Biochemist: The target is the phosphocarrier protein NPr from Enterobacterales: MVNNHCHAQFIIRNENGLHARPGATFVSTLKPFTCSVTVANLSRGDKFVNAKSLMALMSLGIKKGHEIRVEFEGDDAITAMERLKSEIEKGLGE

The starting binder is a nanobody: QVQLVESGGGLVQAGGSLRLSCAASGATSSIIFMTWFRQAPGKEREFVAAVRPADGSTTYLPSVKGRFTISRDNAKNTVYLQMSSLKPEDTAVYYCGGFVRDRYDPFTGRIYWGQGTQVTVSS

In silico complex, binder last:
């Protein structure tokens, strides 16, 4: 049975973390998908937020070397996860 | 709203084993995953392992994969970290974390942390 949940963890390598420009690329990558996407900074902080909101994403203070966890729920969750992985591996426009 | 209590830490020689436990209490039905982190002196907190109660899926720090196993007791809100082949670099305070969905916003939530349990691996 195909599960409509999936997750992934990534180490962020962007020199200045997920600041405005790579943060915007992160969000725009996810916006076309219908699944719910949440993200947490596993290295710092005590919250997780809507990964499709740039303001919320930036509130996590994600810096170089931090590990994040992303949870996907919905019909296109696996496709969204694969697309985000690809964009992170390319450097989120940097 | 959620309390996490770690136990099972101690002093062990390199190559040895320990089993850590994390008992969760309170509003535990809202936990979407539980995790172990560690923090060595002067270092940032480092992810070790996570388990999702809903489907049992696990994630590991690459350097501990094959040596550490995270598991959950379905009848108790307790998560375990079985550690084997321990190395001096595994020395740290180990923290249990629980990710709890916000009651009124399904896209947000809080991470609750325990107080930690010391693991010391001597050579």
């Amino acid at each position: 049975m195909v599960n409509n949940h999936c997750h992934a963890q990534f180490i962020i390598r962007n020199e200045n973390g997920l600041h405005a420009r790579p943060g915007a690329t992160f969000v725009s990558t996810l916006k076309p998908f219908t699944c719910s996407v949440t993200v947490a900074n596993l290295s710092r902080g005590d919250k997780f937020v809507n990964a499709k909101s740039l303001m919320a994403l930036m509130s996590l203070g994600i810096k170089k070397g931090h590990e994040i966890r992303v949870e996907f729920e919905g019909d296109d969750a696996i496709t969204a996860m694969e697309r985000l992985k690809s964009e992170i591996e390319k450097g989120l426009g940097e | 709203q959620v309390q996490l209590v770690e136990s099972g830490g101690g002093l062990v020689q390199a190559g040895g084993s320990l089993r850590l436990s994390c008992a969760a209490s309170g509003a535990t039905s809202s936990i979407i995953f539980m995790t172990w982190f560690r923090q060595a002196p002067g270092k940032e907190r480092e992810f070790v392992a996570a388990v999702r109660p809903a489907d049992g899926s696990t994630t590991y720090l690459p350097s501990v994969k094959g040596r550490f196993t995270i598991s959950r007791d379905n009848a108790k809100n307790t998560v375990y970290l079985q550690m084997s082949s321990l190395k001096p670099e595994d020395t740290a305070v180990y923290y249990c974390g629980g990710f709890v969905r916000d009651r009124y916003d399904p896209f947000t939530g809080r991470i609750y942390w325990g107080q930690g349990t010391q693991v010391t691996v001597s050579s």

Where do they meet?

Structural biologist: On the target's strands, including His5, His7, Gln9, Phe48, Asn50, Arg69 and Glu71, and its loop from Leu42 to Asp46. Numbering is sequential along each chain, with no antibody scheme. Every structure and binding effect here is predicted rather than measured.

Biochemist: What is your verdict on I32F?

Structural biologist: Neutral; predicted binding is about flat, so the parent sequence, our best so far, stays. Ile32 in CDR1 packs against target Phe48, and phenylalanine does the same, suggesting room for a larger hydrophobic group.

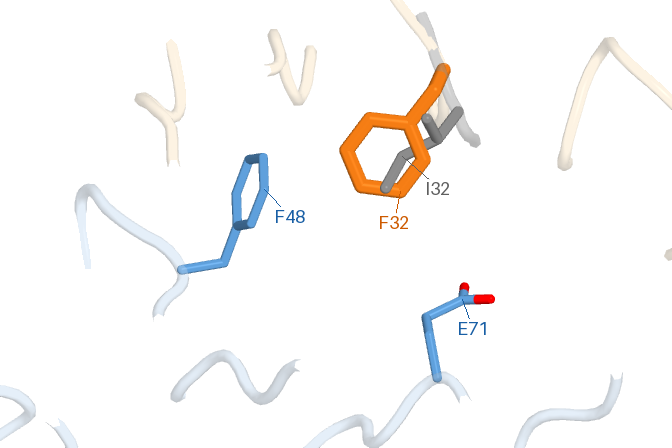
I32F near target Phe48 and Glu71, with the old side chain gray, the new one orange and target residues blue. Only one of the repeated predictions is pictured each time, with dashes for its possible hydrogen bonds; the text counts only contacts that most of the models share.

Biochemist: How does G109V stack up against the parent sequence?

Structural biologist: Far behind in predicted binding. Gly109 in CDR3 forms a backbone hydrogen bond with target Phe48, and the variant has no reliable placement. A side chain may crowd that close approach.

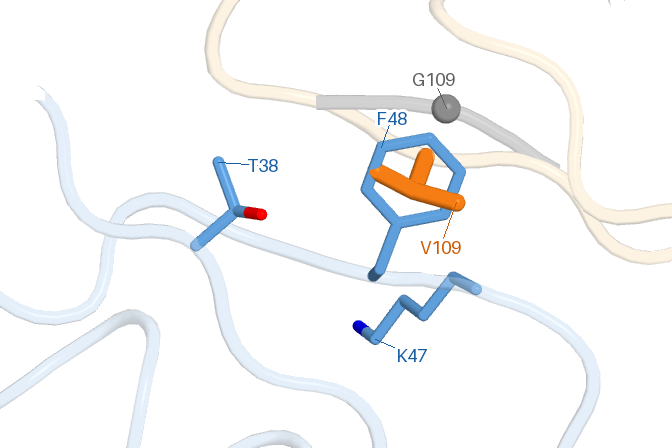
G109V laid onto the parent's pose, with target Thr38, Lys47 and Phe48.

Biochemist: Could R110E boost affinity?

Structural biologist: No, predicted binding falls sharply. Arg110 in CDR3 forms a salt bridge with target Asp46. Glutamate plausibly turns attraction into repulsion, though the modelled complex is too uncertain to show it.

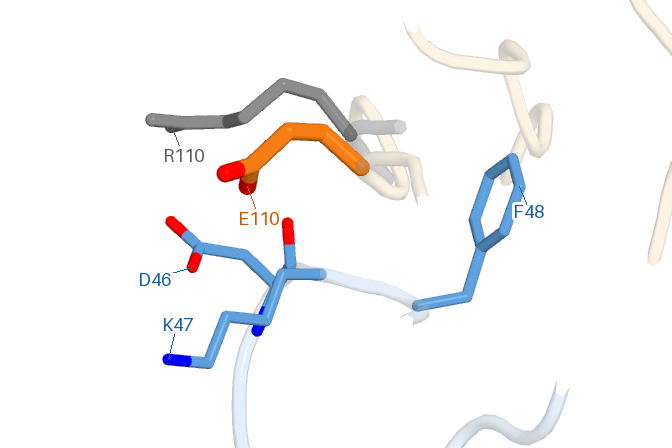
R110E laid onto the parent's pose, with target Asp46, Lys47 and Phe48.

Biochemist: Your verdict on T28V?

Structural biologist: Favourable; predicted binding goes up, and this becomes the parent sequence. The mutation swaps a hydroxyl for a methyl in CDR1. Neither residue touches the target consistently, so contacts don't explain the gain.

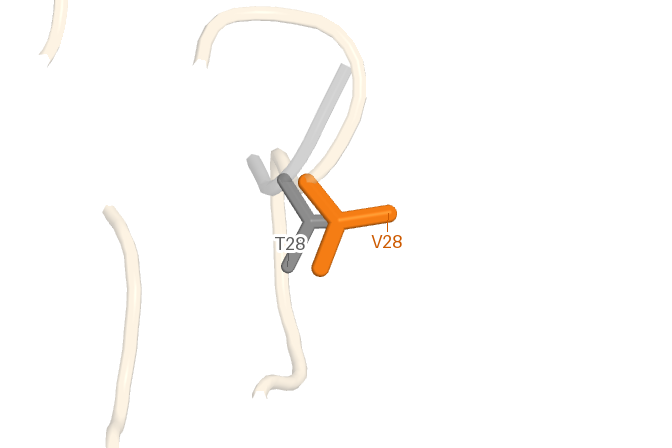
T28V, with no target residue close enough to draw.

Biochemist: How does R52T compare?

Structural biologist: It is predicted to trail badly, with no dependable pose. Arg52 in CDR2 packs against and hydrogen-bonds to target His5, and pairs with Glu71 despite the like-charged Arg69 nearby. Threonine probably lacks the reach and charge to replace it.

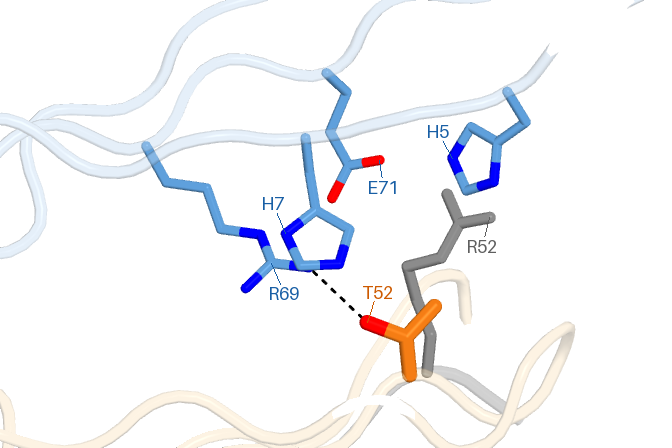
R52T with target His5, His7, Arg69 and Glu71.

Biochemist: Could I111L strengthen binding?

Structural biologist: No, a large loss is predicted, and the placement becomes uncertain. Ile111 in CDR3 rests against target Asp46, and their backbones share a hydrogen bond. Leucine is the same size, so isoleucine's branching next to the backbone may matter.

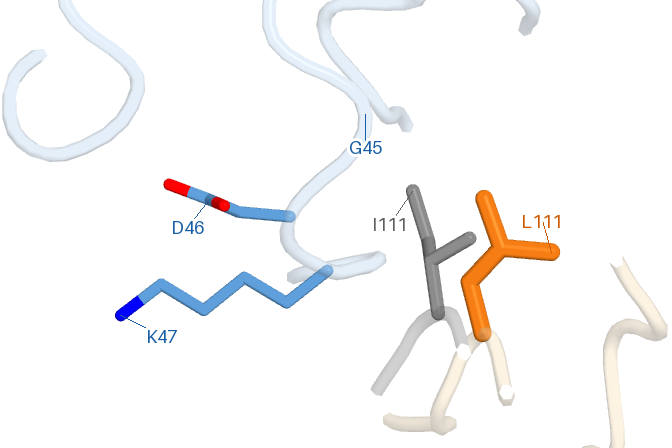
I111L with target Gly45, Asp46 and Lys47.

Biochemist: What do you make of G109W?

Structural biologist: Very unfavourable in the prediction, with no trustworthy complex. Tryptophan fares like valine, supporting the inference that the binder needs glycine's smallness or flexibility to pair with the backbone of target Phe48.

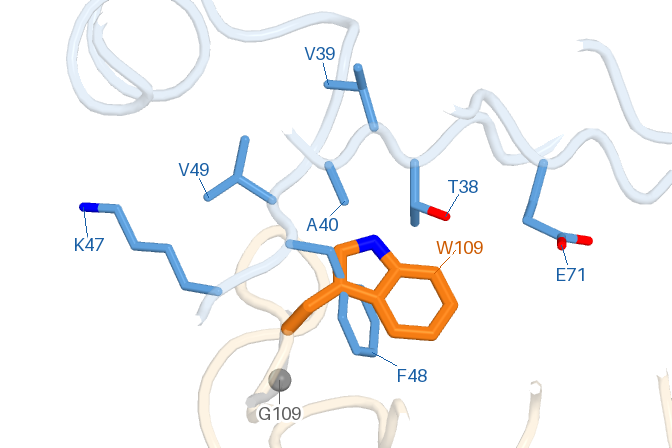
G109W laid onto the parent's pose, with target residues including Thr38, Lys47 and Phe48.

Biochemist: Where does F107L stand?

Structural biologist: Far below the parent sequence in predicted binding. Phe107 in CDR3 lies against target Ser36 and Thr38 and makes a backbone hydrogen bond with Asn50. The variant finds no clear pose; perhaps a flat ring covers those small residues better than leucine can.

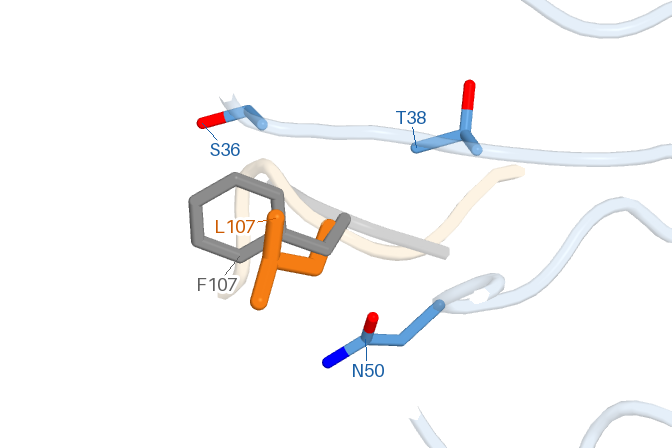
F107L laid onto the parent's pose, with target Ser36, Thr38 and Asn50.

Biochemist: Could I32V improve affinity?

Structural biologist: No, modelled binding drops steeply and the pose is unreliable. Both isoleucine and phenylalanine here reach target Phe48, so valine may simply be too short.

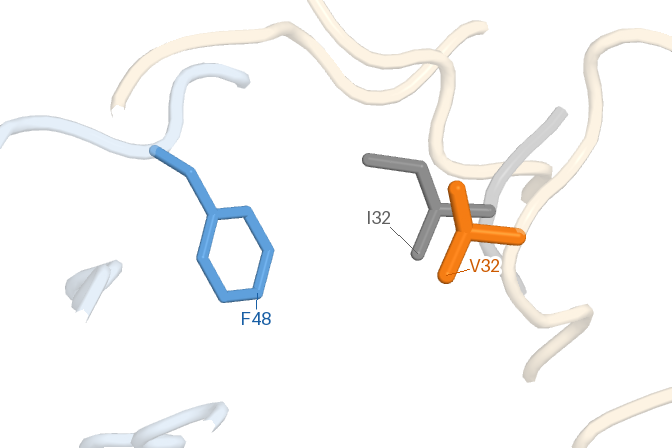
I32V with target Phe48.

Biochemist: And your verdict on R110T?

Structural biologist: Strongly unfavourable, as computed, with no settled pose. In this parent sequence, Arg110 only grazes target Asp46, Lys47 and Phe48, so the salt bridge is not constant. Still, both neutral and acidic replacements fare badly, suggesting that arginine's charge or length matters.

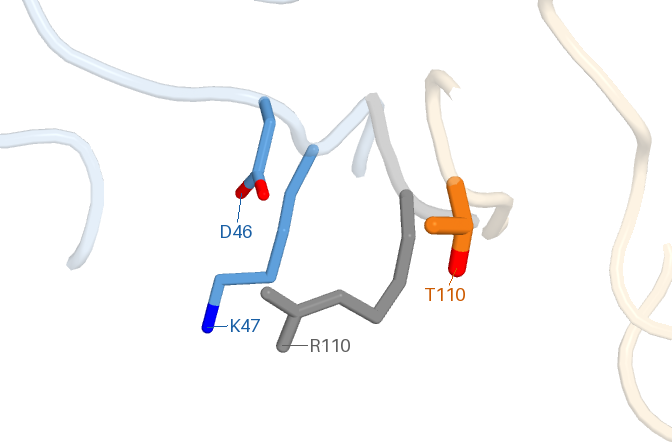
R110T with target Asp46 and Lys47.

Biochemist: How does S57T measure up?

Structural biologist: Far behind in the prediction, without a credible placement. Ser57 in CDR2 just brushes target His7, and threonine adds only a methyl. That faint contact doesn't explain so large a loss.

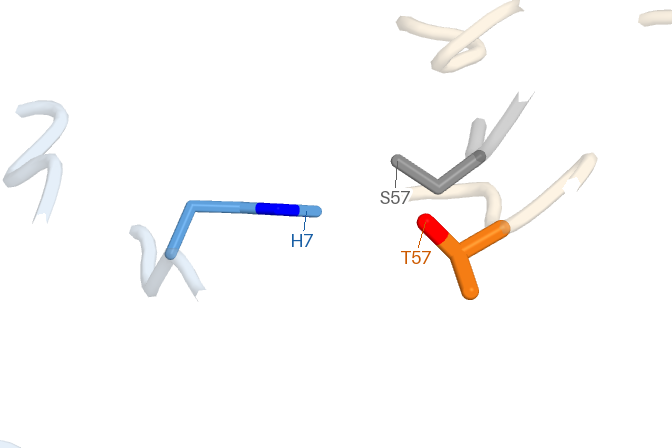
S57T with target His7.

Biochemist: Could T59V tighten binding?

Structural biologist: No, predicted binding is much weaker and the complex uncertain. Thr59 in CDR2 hydrogen-bonds to target His7 and Arg69. Valine has a similar shape but no hydroxyl, which points to those bonds as the likely requirement.

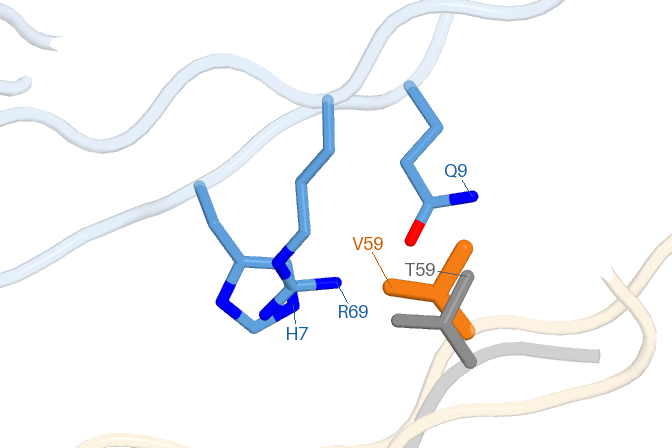
T59V with target His7, Gln9 and Arg69.

Biochemist: How would you judge F99A?

Structural biologist: Favourable; predicted binding rises, and it joins T28V in the parent sequence. Phe99 in CDR3 packs against target Ala40, Leu42 and Phe48, whereas alanine keeps only Phe48. Meanwhile, binder Phe33 gains contact with target Leu42 and loses Glu71. Removing the ring may let its neighbours settle better.

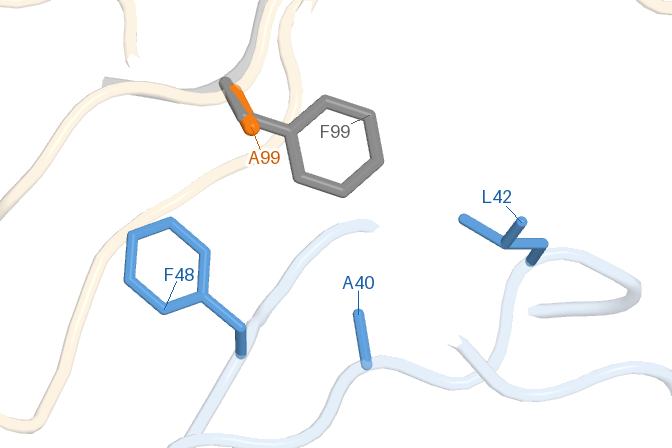
F99A with target Ala40, Leu42 and Phe48.

Biochemist: How does I111F stack up?

Structural biologist: Behind in predicted binding, so isoleucine stays. Phenylalanine keeps the contacts with target Asp46 and adds Ala40, Leu42, Gly45 and Lys47. Binder Phe107 also picks up target Thr38, and binder Trp113 packs against and hydrogen-bonds to target Gly45.

However, binder Glu44 loses its hydrogen bond to target His66, and binder Arg45 loses its packing and hydrogen bond with target Ser43. The ring may shift the binder at the framework's expense. As with leucine, isoleucine's shape seems the better fit.

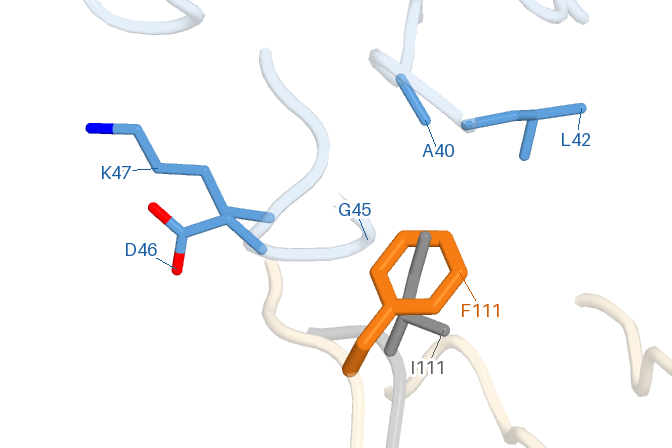
I111F with target Ala40, Leu42, Gly45, Asp46 and Lys47.

Biochemist: Could A50R raise affinity?

Structural biologist: No, it is predicted to lower it greatly, leaving no convincing pose. Ala50 in CDR2 lightly touches target Gln9 and Arg69. Arginine probably crowds this spot while bringing a like charge beside Arg69.

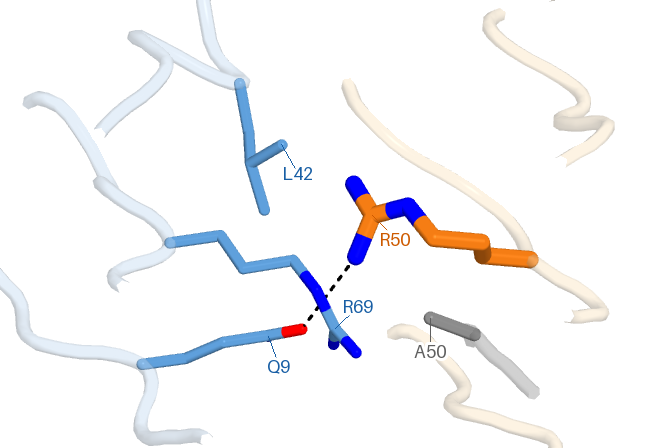
A50R with target Gln9, Leu42 and Arg69.

Biochemist: What is the verdict on F33R?

Structural biologist: Favourable; predicted binding goes up, and the mutation is kept. Phe33 in CDR1 packs against target Leu42 and Arg69. Arginine gives up Leu42, still lies against Arg69 and forms a salt bridge with Glu71, which plausibly outweighs the repulsion from Arg69. Binder Thr59 also regains a hydrogen bond to target Arg69, while binder Arg45 loses one to the backbone of target Ser43.

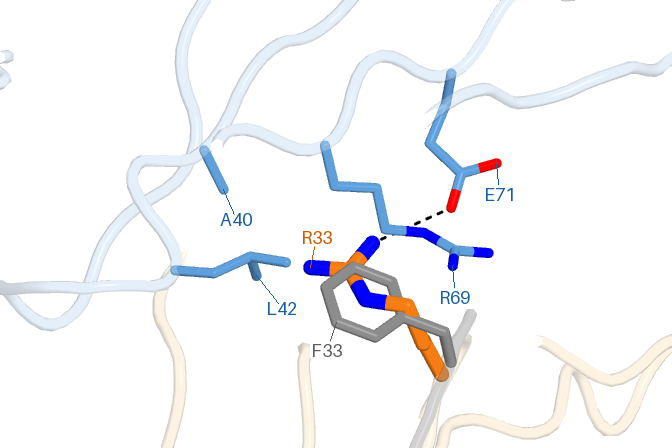
F33R with target Ala40, Leu42, Arg69 and Glu71.

Biochemist: Which design comes out best overall?

Structural biologist: T28V+F33R+F99A, with a confidently modelled interface and far better predicted binding than the start: QVQLVESGGGLVQAGGSLRLSCAASGAVSSIIRMTWFRQAPGKEREFVAAVRPADGSTTYLPSVKGRFTISRDNAKNTVYLQMSSLKPEDTAVYYCGGAVRDRYDPFTGRIYWGQGTQVTVSS

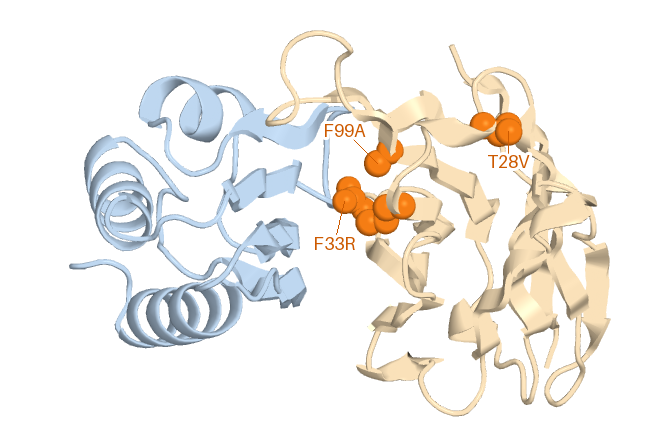
The whole final complex, with the target pale blue, the binder pale orange and the side chains that differ from the start as orange spheres.

Biochemist: So what does this target want from a binder?

Structural biologist: The predictions favour a CDR3 whose backbone pairs with target Asp46, Phe48 and Asn50, using an aromatic ring at binder position 107, glycine at 109, arginine at 110 and isoleucine at 111. Target Phe48 also suits a hydrophobic residue at binder position 32, isoleucine-sized or larger.

On the polar strands, they favour binder Arg33 for target Glu71, binder Arg52 for target His5, and the hydroxyl of binder Thr59 for target His7 and Arg69. In the framework, Phe37 and Phe47 cover target Leu42, while binder Glu44 and Arg45 hold the target's loop, though no variant probes these four.

Alanine is preferred to phenylalanine at binder position 99, and valine to threonine at 28. Avoid added bulk at 50, 57 and 109, and shorter side chains at 32, 52 and 110. Nor are extra contacts a reliable guide: I111F touches more of the target yet is predicted to bind less well.